Substitutions in a minibinder against a methylated-DNA--protein-cysteine methyltransferase

The binder covered a patch of helices and neighbouring loops on the methylated-DNA--protein-cysteine methyltransferase of Hyphomicrobiales, where small residues lay among aromatic and positively charged ones. The design was a 66-residue helical minibinder that made most of its contacts through its first helix. All structures and changes in binding were computed, and none was checked by measurement.

Target sequence: MNGHHIFETEFGFCGAGWSDAGLTHFVLPMPHPGGATERLAKHMPASAARMPTGAINDLIAAATRYFAGNREDFSHYPVDLSGQSPFHTSLYLTMRELAYGETTTYGMLCAKVGHPTATRETGVAMGRNPMPLIIPCHRVLAAGGRIGGFSAHGGLDTKRRMLALENARSPNPISDQASFSF

Starting binder, the initial parent sequence: SEEEKEEIQDLIIELAEFQEQYKDEHGEPLEIDLEEFKEAAREAGYDISGLTDEEIEQIWRDVMNQ

The two are predicted to dock like this:
Amino acid sequence: MNGHHIFETEFGFCGAGWSDAGLTHFVLPMPHPGGATERLAKHMPASAARMPTGAINDLIAAATRYFAGNREDFSHYPVDLSGQSPFHTSLYLTMRELAYGETTTYGMLCAKVGHPTATRETGVAMGRNPMPLIIPCHRVLAAGGRIGGFSAHGGLDTKRRMLALENARSPNPISDQASFSF
Amino acid sequence: SEEEKEEIQDLIIELAEFQEQYKDEHGEPLEIDLEEFKEAAREAGYDISGLTDEEIEQIWRDVMNQ
């Protein structure tokens, strides 16, 4: 039974979509709840508006706190990646290992999944990320201190805001120094 | 150089991600030409100034034909 729920955060209206196996879709904050509904409907046309329970309810509460500026860990919530190719699954699960405020580069990520030259496929996976935040594509940067791309709603501005919210560190921080430039 | 190769690989990844918004939910390309793509990328904040028109066109063709 596929469900979805729209909820308000300090950044705007998010959406969560799920199957019986776990979260399948997440919509980053939009200015209006109708926009979040429309995005979920595009990808989950058979889902019904339902009150979330269990782990999905806990995830929605955690996302609400995250956008209020709190440190949150999304790595343990159940996700349903059954609709994803083996390469996308490998990439997304590896990305979920990135903690709050941690970053990596595209090159490090590609090497870690065993496909250091899969540039086009990595870009496609980033653009098709069904659950931004939970699969933290905003934590993957270009080399040399460059922010990289971001195709989720709000574009690079949203990526910058999320990185700033997390006080994110570069992939190779010097000791305990917490300074960044994005 | 190795640094230049990494920059090009990163830009390919970034532009492939950007181009996904010009495909429908089934992966079929929406109609956009190269000049519209370049302008949209600039307006979205992507720095393509380090690439020649030939390099950008090659990336665009490679991503659209995947």

The first candidate changed D to F at position 10, in the first helix, and was predicted to be severely damaging. The aspartate had rested against target Y106 and A142 and hydrogen-bonded to the backbone of A143. Phenylalanine cannot accept that bond and needs more room, which may explain why no reliable binding arrangement emerged.

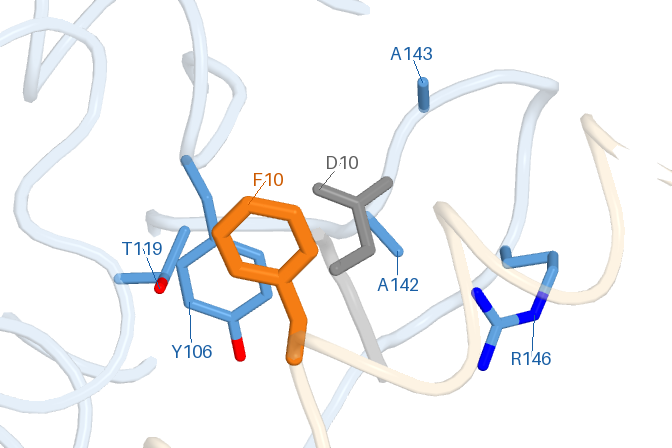
D to F at position 10, overlaid on the parent's pose near target Y106, A142 and A143, with the old side chain gray, the new one orange and target residues blue. Each close-up shows one of several predicted models, with close polar atoms joined by dashes; the text follows the consensus of the predictions, so the two can differ.

Changing E to Y at position 20 and Q to R at position 66 was predicted to be damaging. Binder E20 had formed a salt bridge with target R128, while the terminal Q66 only grazed R120 and V124. The candidate's placement was uncertain, but removing an acid and adding a base plausibly suited this arginine-bearing surface poorly.

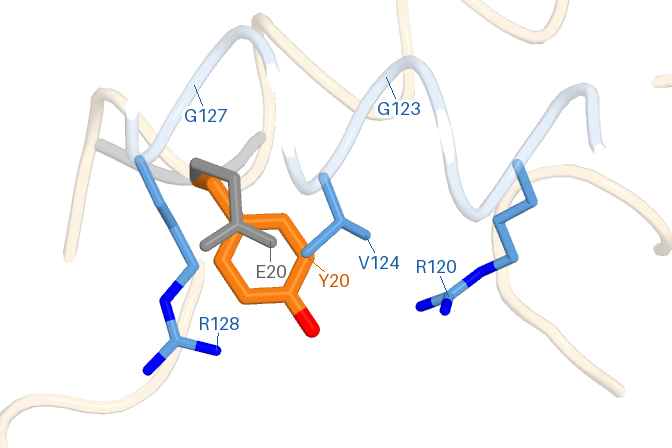
E to Y at position 20, near target V124, G127 and R128.

D to N at position 10 was predicted to be damaging, and the docking was again unreliable. Asparagine keeps the size of aspartate but lacks its charge, suggesting that the target backbone at A143 preferred a carboxylate partner.

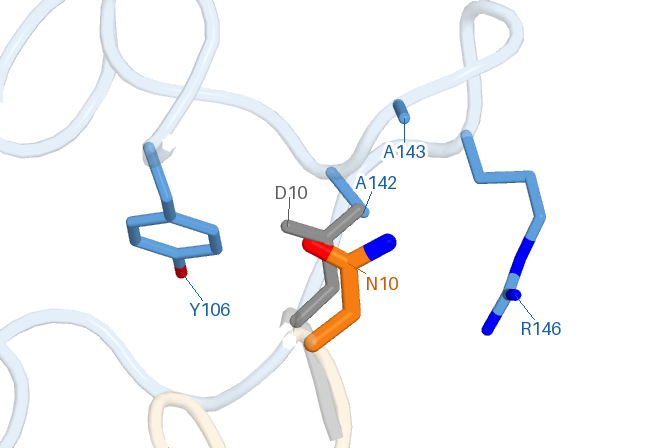
D to N at position 10, near target Y106, A142 and A143.

Together, E to D at position 17 and Q to M at position 66 were predicted to be highly damaging. Binder E17 had lain against target G123, M126 and F150 and hydrogen-bonded to S151. A shorter side chain might have fallen short of them, though the complex was too uncertain to show this.

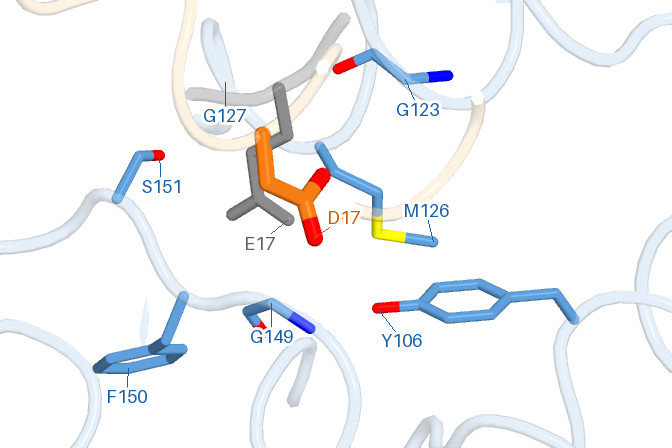
E to D at position 17, overlaid on the parent's pose near target M126, F150 and S151.

The next candidate combined I to F at position 13 with E to Q at position 14 and was predicted to be severely damaging. Binder I13 had contacted target Y106, T119 and T122, and E14 had paired with R146. Glutamine could not keep that salt bridge, but without a trustworthy structure neither substitution could be singled out.

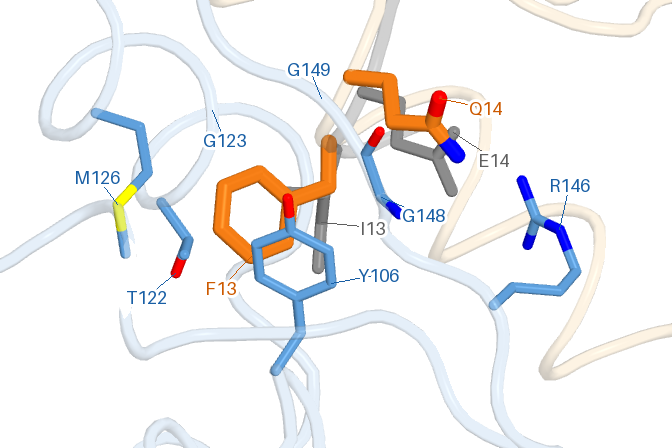
I to F at position 13 and E to Q at position 14, overlaid on the parent's pose near target Y106, T122 and R146.

E to W at position 17 was predicted to be advantageous. The glutamate's hydrogen bonds to target S151 gave way to an indole ring lying against Y106, G123, M126, G127 and C137. The binder shifted, so that its E14 hydrogen-bonded to target Y106 and the G149 backbone, and its L15 reached target F150. Filling this largely nonpolar site probably outweighed the lost bonds, and the candidate became the parent sequence.

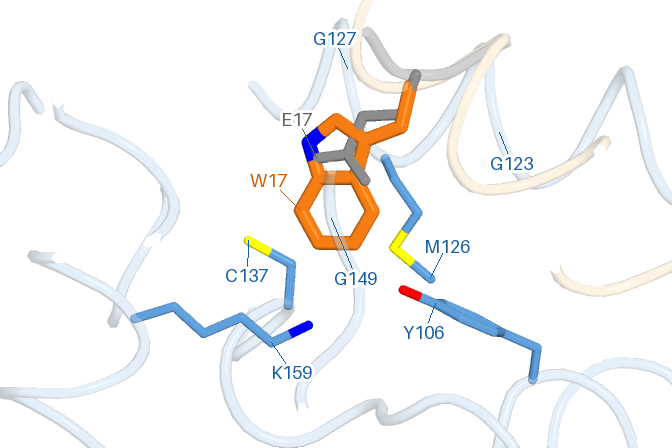
E to W at position 17, near target Y106, M126 and C137.

Substituting E to A at position 14 and V to I at position 63 was predicted to be strongly damaging, and left the binding mode unresolved. Binder V63, in the third helix, had only brushed target R120. The likelier cause was therefore the alanine, which could not hydrogen-bond to target Y106 or G149 as E14 had.

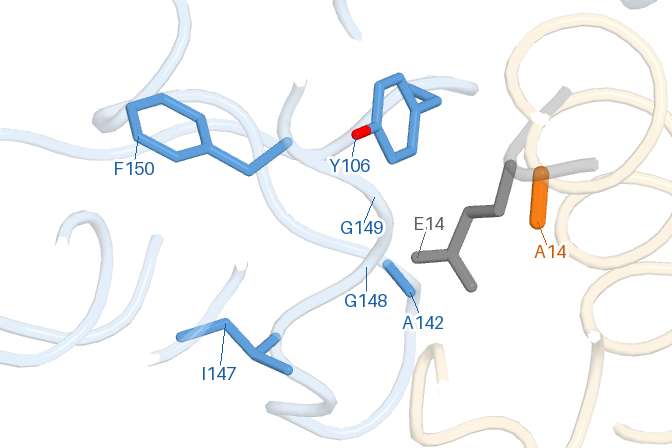
E to A at position 14, near target Y106, G149 and F150.

D to T at position 24, with A to N at position 41, was predicted to be damaging. Binder D24 had made salt bridges to target R39 and K42 and a hydrogen bond to H43, whereas the neutral threonine scarcely reached that basic patch. Position 41, in the second helix, stayed at the fringe of target F150.

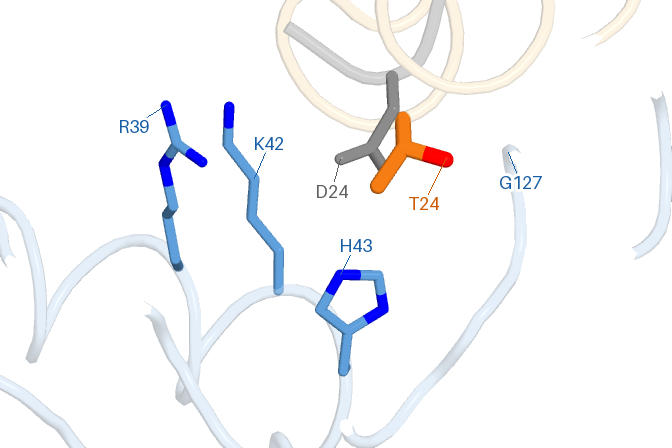
D to T at position 24, near target R39, K42 and H43.

On its own, A to D at position 44 was predicted to be severely damaging. This second-helix alanine had sat against target F150, but the aspartate held no lasting contact, probably because charge was unwelcome beside the ring. Binder W17 gained contacts with target G149, F150 and S151, while E14 lost its hydrogen bonds and L15 left target F150.

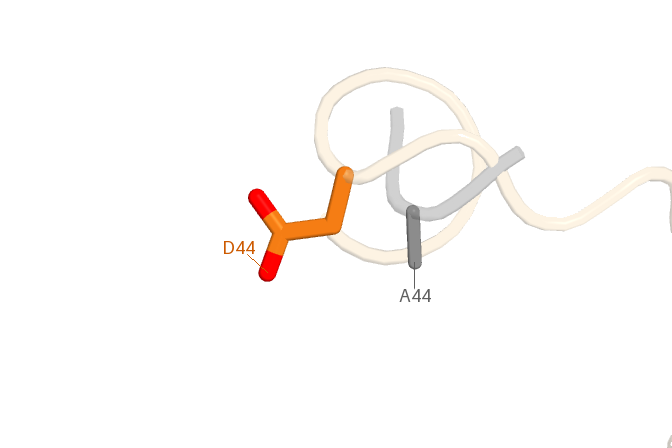
A to D at position 44, with the old binder overlaid on the new pose and no target residue close enough to draw.

I to F at position 13, this time with D to Q at position 24, was predicted to be advantageous. The phenylalanine kept the isoleucine's contacts and extended to target C110 and M126, while the glutamine gave up the salt bridges and kept a backbone hydrogen bond to K42. Binder Q9 gained a hydrogen bond to target T119, and E14 lost its bond to Y106. Fuller packing may have driven the gain, although it was not isolated. Both substitutions entered the parent sequence.

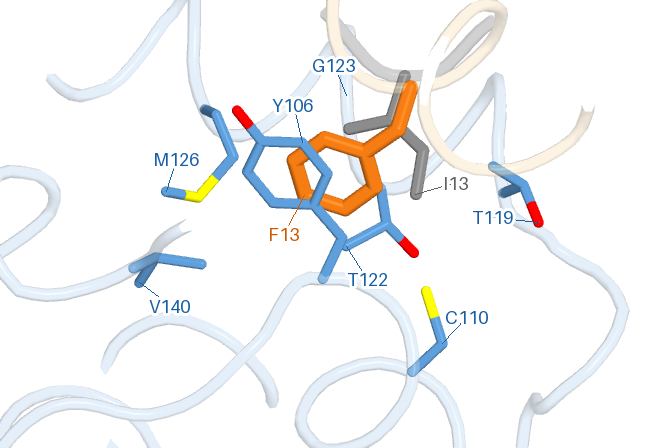
I to F at position 13, near target Y106, C110 and M126.

The pairing of F to V at position 13 and E to N at position 20 was predicted to be damaging. Valine reached only target Y106 and T119, and asparagine reduced the salt bridge with R128 to a hydrogen bond. Either loss could have outweighed the gains elsewhere, which included a salt bridge from binder E7 to target R146.

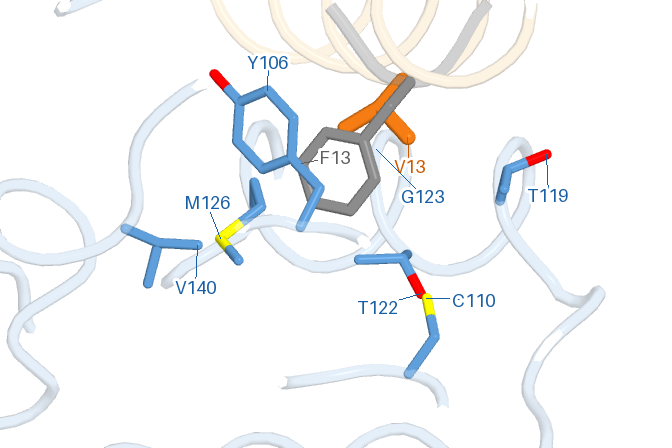
F to V at position 13, near target Y106, C110 and T119.

F to L at position 18 and A to K at position 44 were jointly predicted to be highly damaging. Binder F18 had covered target F150, S151 and A152, and leucine held none of them. Lysine abandoned the alanine's contacts with target G149 and F150, consistent with a site that suited a small, uncharged residue.

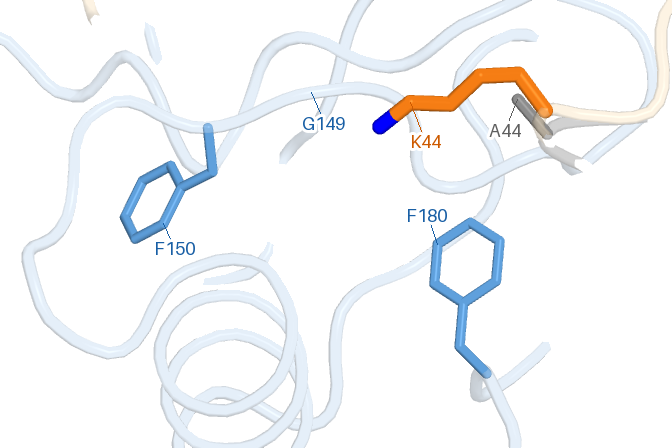
A to K at position 44, near target G149, F150 and F180.

Another candidate carried F to W at position 13 and F to Y at position 18, and was predicted to be severely damaging. Tryptophan lost target C110 and T119, and tyrosine retained only a glancing contact with S151. Both sites may have fitted phenylalanine too closely to take a larger or more polar ring.

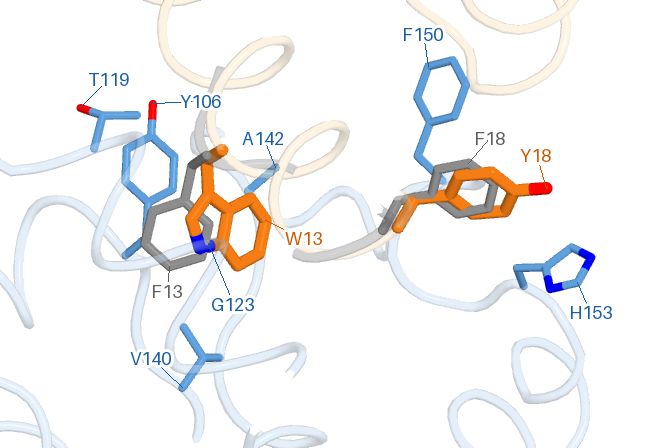
F to W at position 13 and F to Y at position 18, near target Y106, T119 and F150.

Changing Q to L at position 9 and Y to R at position 22 was predicted to be damaging. Leucine could not reproduce the glutamine's hydrogen bond to target T119 and hardly met that residue. Position 22 had no persistent target contact before or after, leaving the lost bond as the visible explanation.

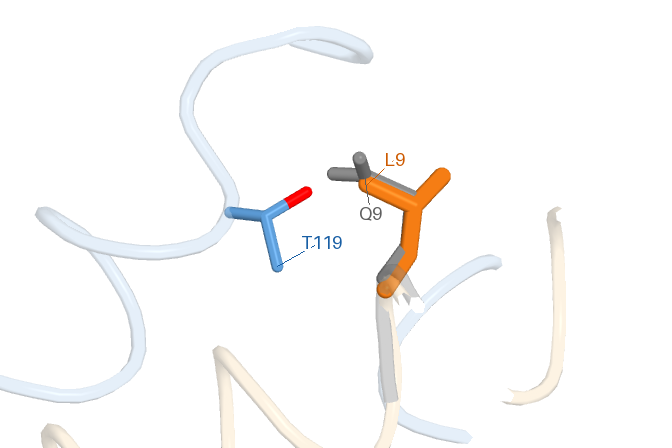
Q to L at position 9, near target T119.

E to L at position 7, together with E to D at position 25, was predicted to be advantageous. Position 7 stayed clear of the target. At position 25, aspartate kept the backbone hydrogen bond to target K42 and added a salt bridge with R39, perhaps because the shorter acid was better placed. Binder F37 and A40 also gained contacts with target F150 and F180, respectively. Both substitutions were carried into the parent sequence.

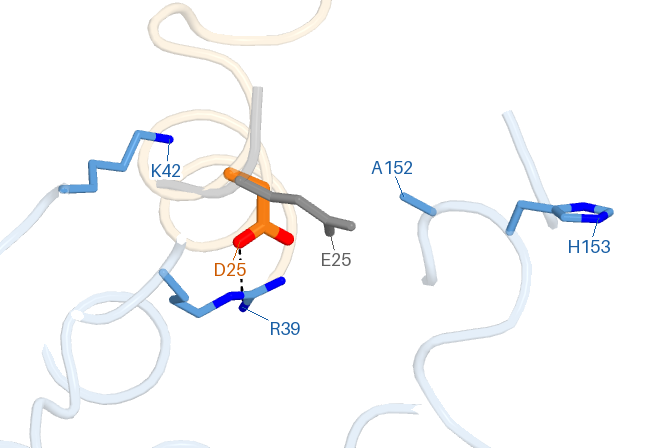
E to D at position 25, near target R39 and K42.

Reverting F to I at position 13 while changing Q to L at position 21 was predicted to be strongly damaging. Isoleucine no longer reached target C110 or M126, and the new leucine settled against S151. Binder E14 and L15 lost target F150, so disturbed packing along the helix may have added to the cost.

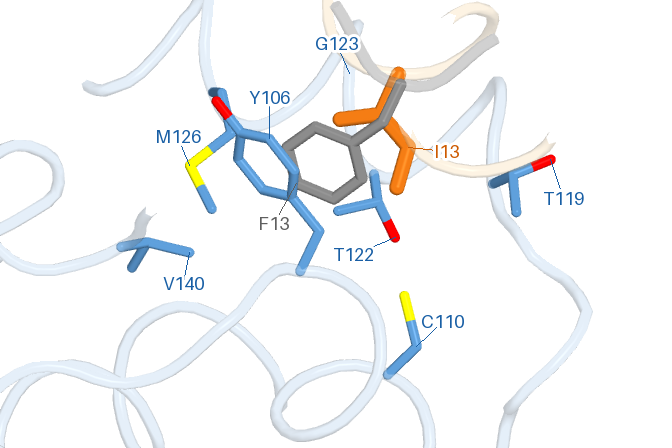
F to I at position 13, near target Y106, C110 and M126.

W to Q at position 17, combined with E to R at position 43, was predicted to be damaging. Glutamine kept target M126 but lost Y106, G123 and C137, probably leaving the site underfilled. In the second helix, arginine exchanged the glutamate's contact with target F180 for a hydrogen bond to the S181 backbone.

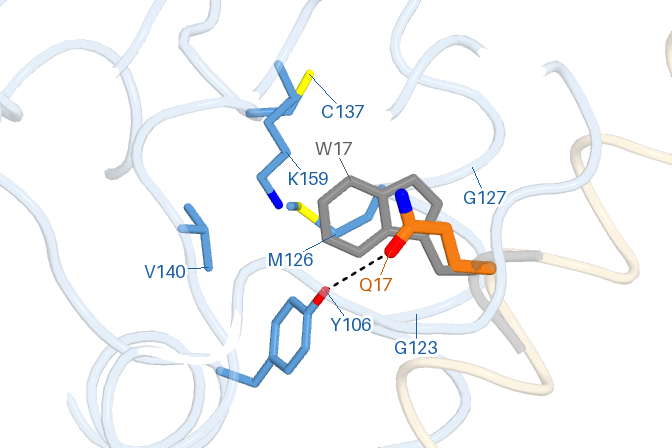
W to Q at position 17, near target Y106, M126 and C137.

E to L at position 36 with E to R at position 43 was predicted to be severely damaging. Position 36 lost a marginal contact with target F182, and the arginine left F180 and only skimmed S151. Binder F18 also lost target S151, A152 and F182. Replacing these acids may have displaced the second helix, but the contacts did not establish why.

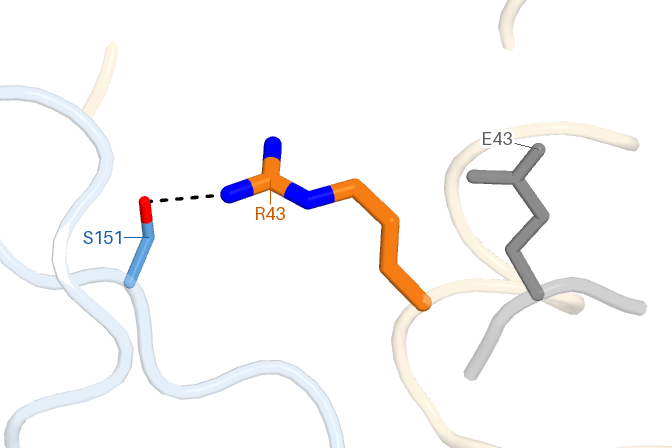
E to R at position 43, with the old binder overlaid on the new pose near target S151.

The best design carried E to L at position 7, I to F at position 13, E to W at position 17, D to Q at position 24 and E to D at position 25. It was predicted to be far better than the start, with a confidently modelled interface.

Final sequence: SEEEKELIQDLIFELAWFQEQYKQDHGEPLEIDLEEFKEAAREAGYDISGLTDEEIEQIWRDVMNQ

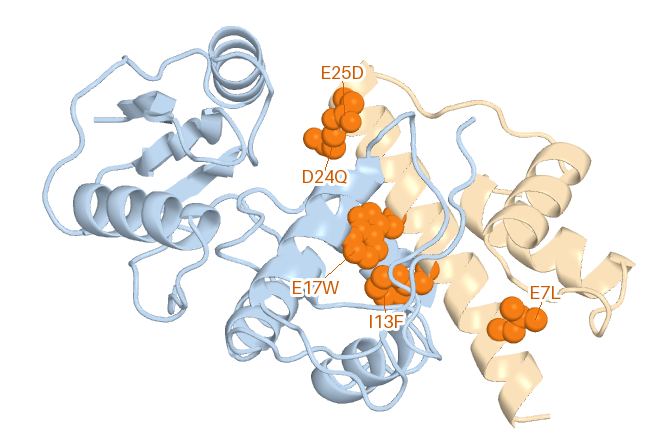
The final complex, with the target pale blue, the binder pale orange and the side chains that differ from the start as orange spheres.

Overall, the predictions favored an aromatic centre on the binder's first helix, with W17 against target Y106, M126 and C137, F13 reaching target C110, and F18 on the target's F150 loop. Around it they favored binder acids, namely D10 at the target's A143 backbone, E14 at Y106 and G149, E20 at R128 and D25 at R39, along with binder Q9 as a hydrogen-bond partner for target T119. Position 44 did best as a small, uncharged alanine. The predictions argued against replacing D10 or putting charge at position 44. Less firmly, since these substitutions came in pairs, they disfavored neutralizing E14 or E20, shrinking W17, replacing F13 or F18, and placing arginine at position 43.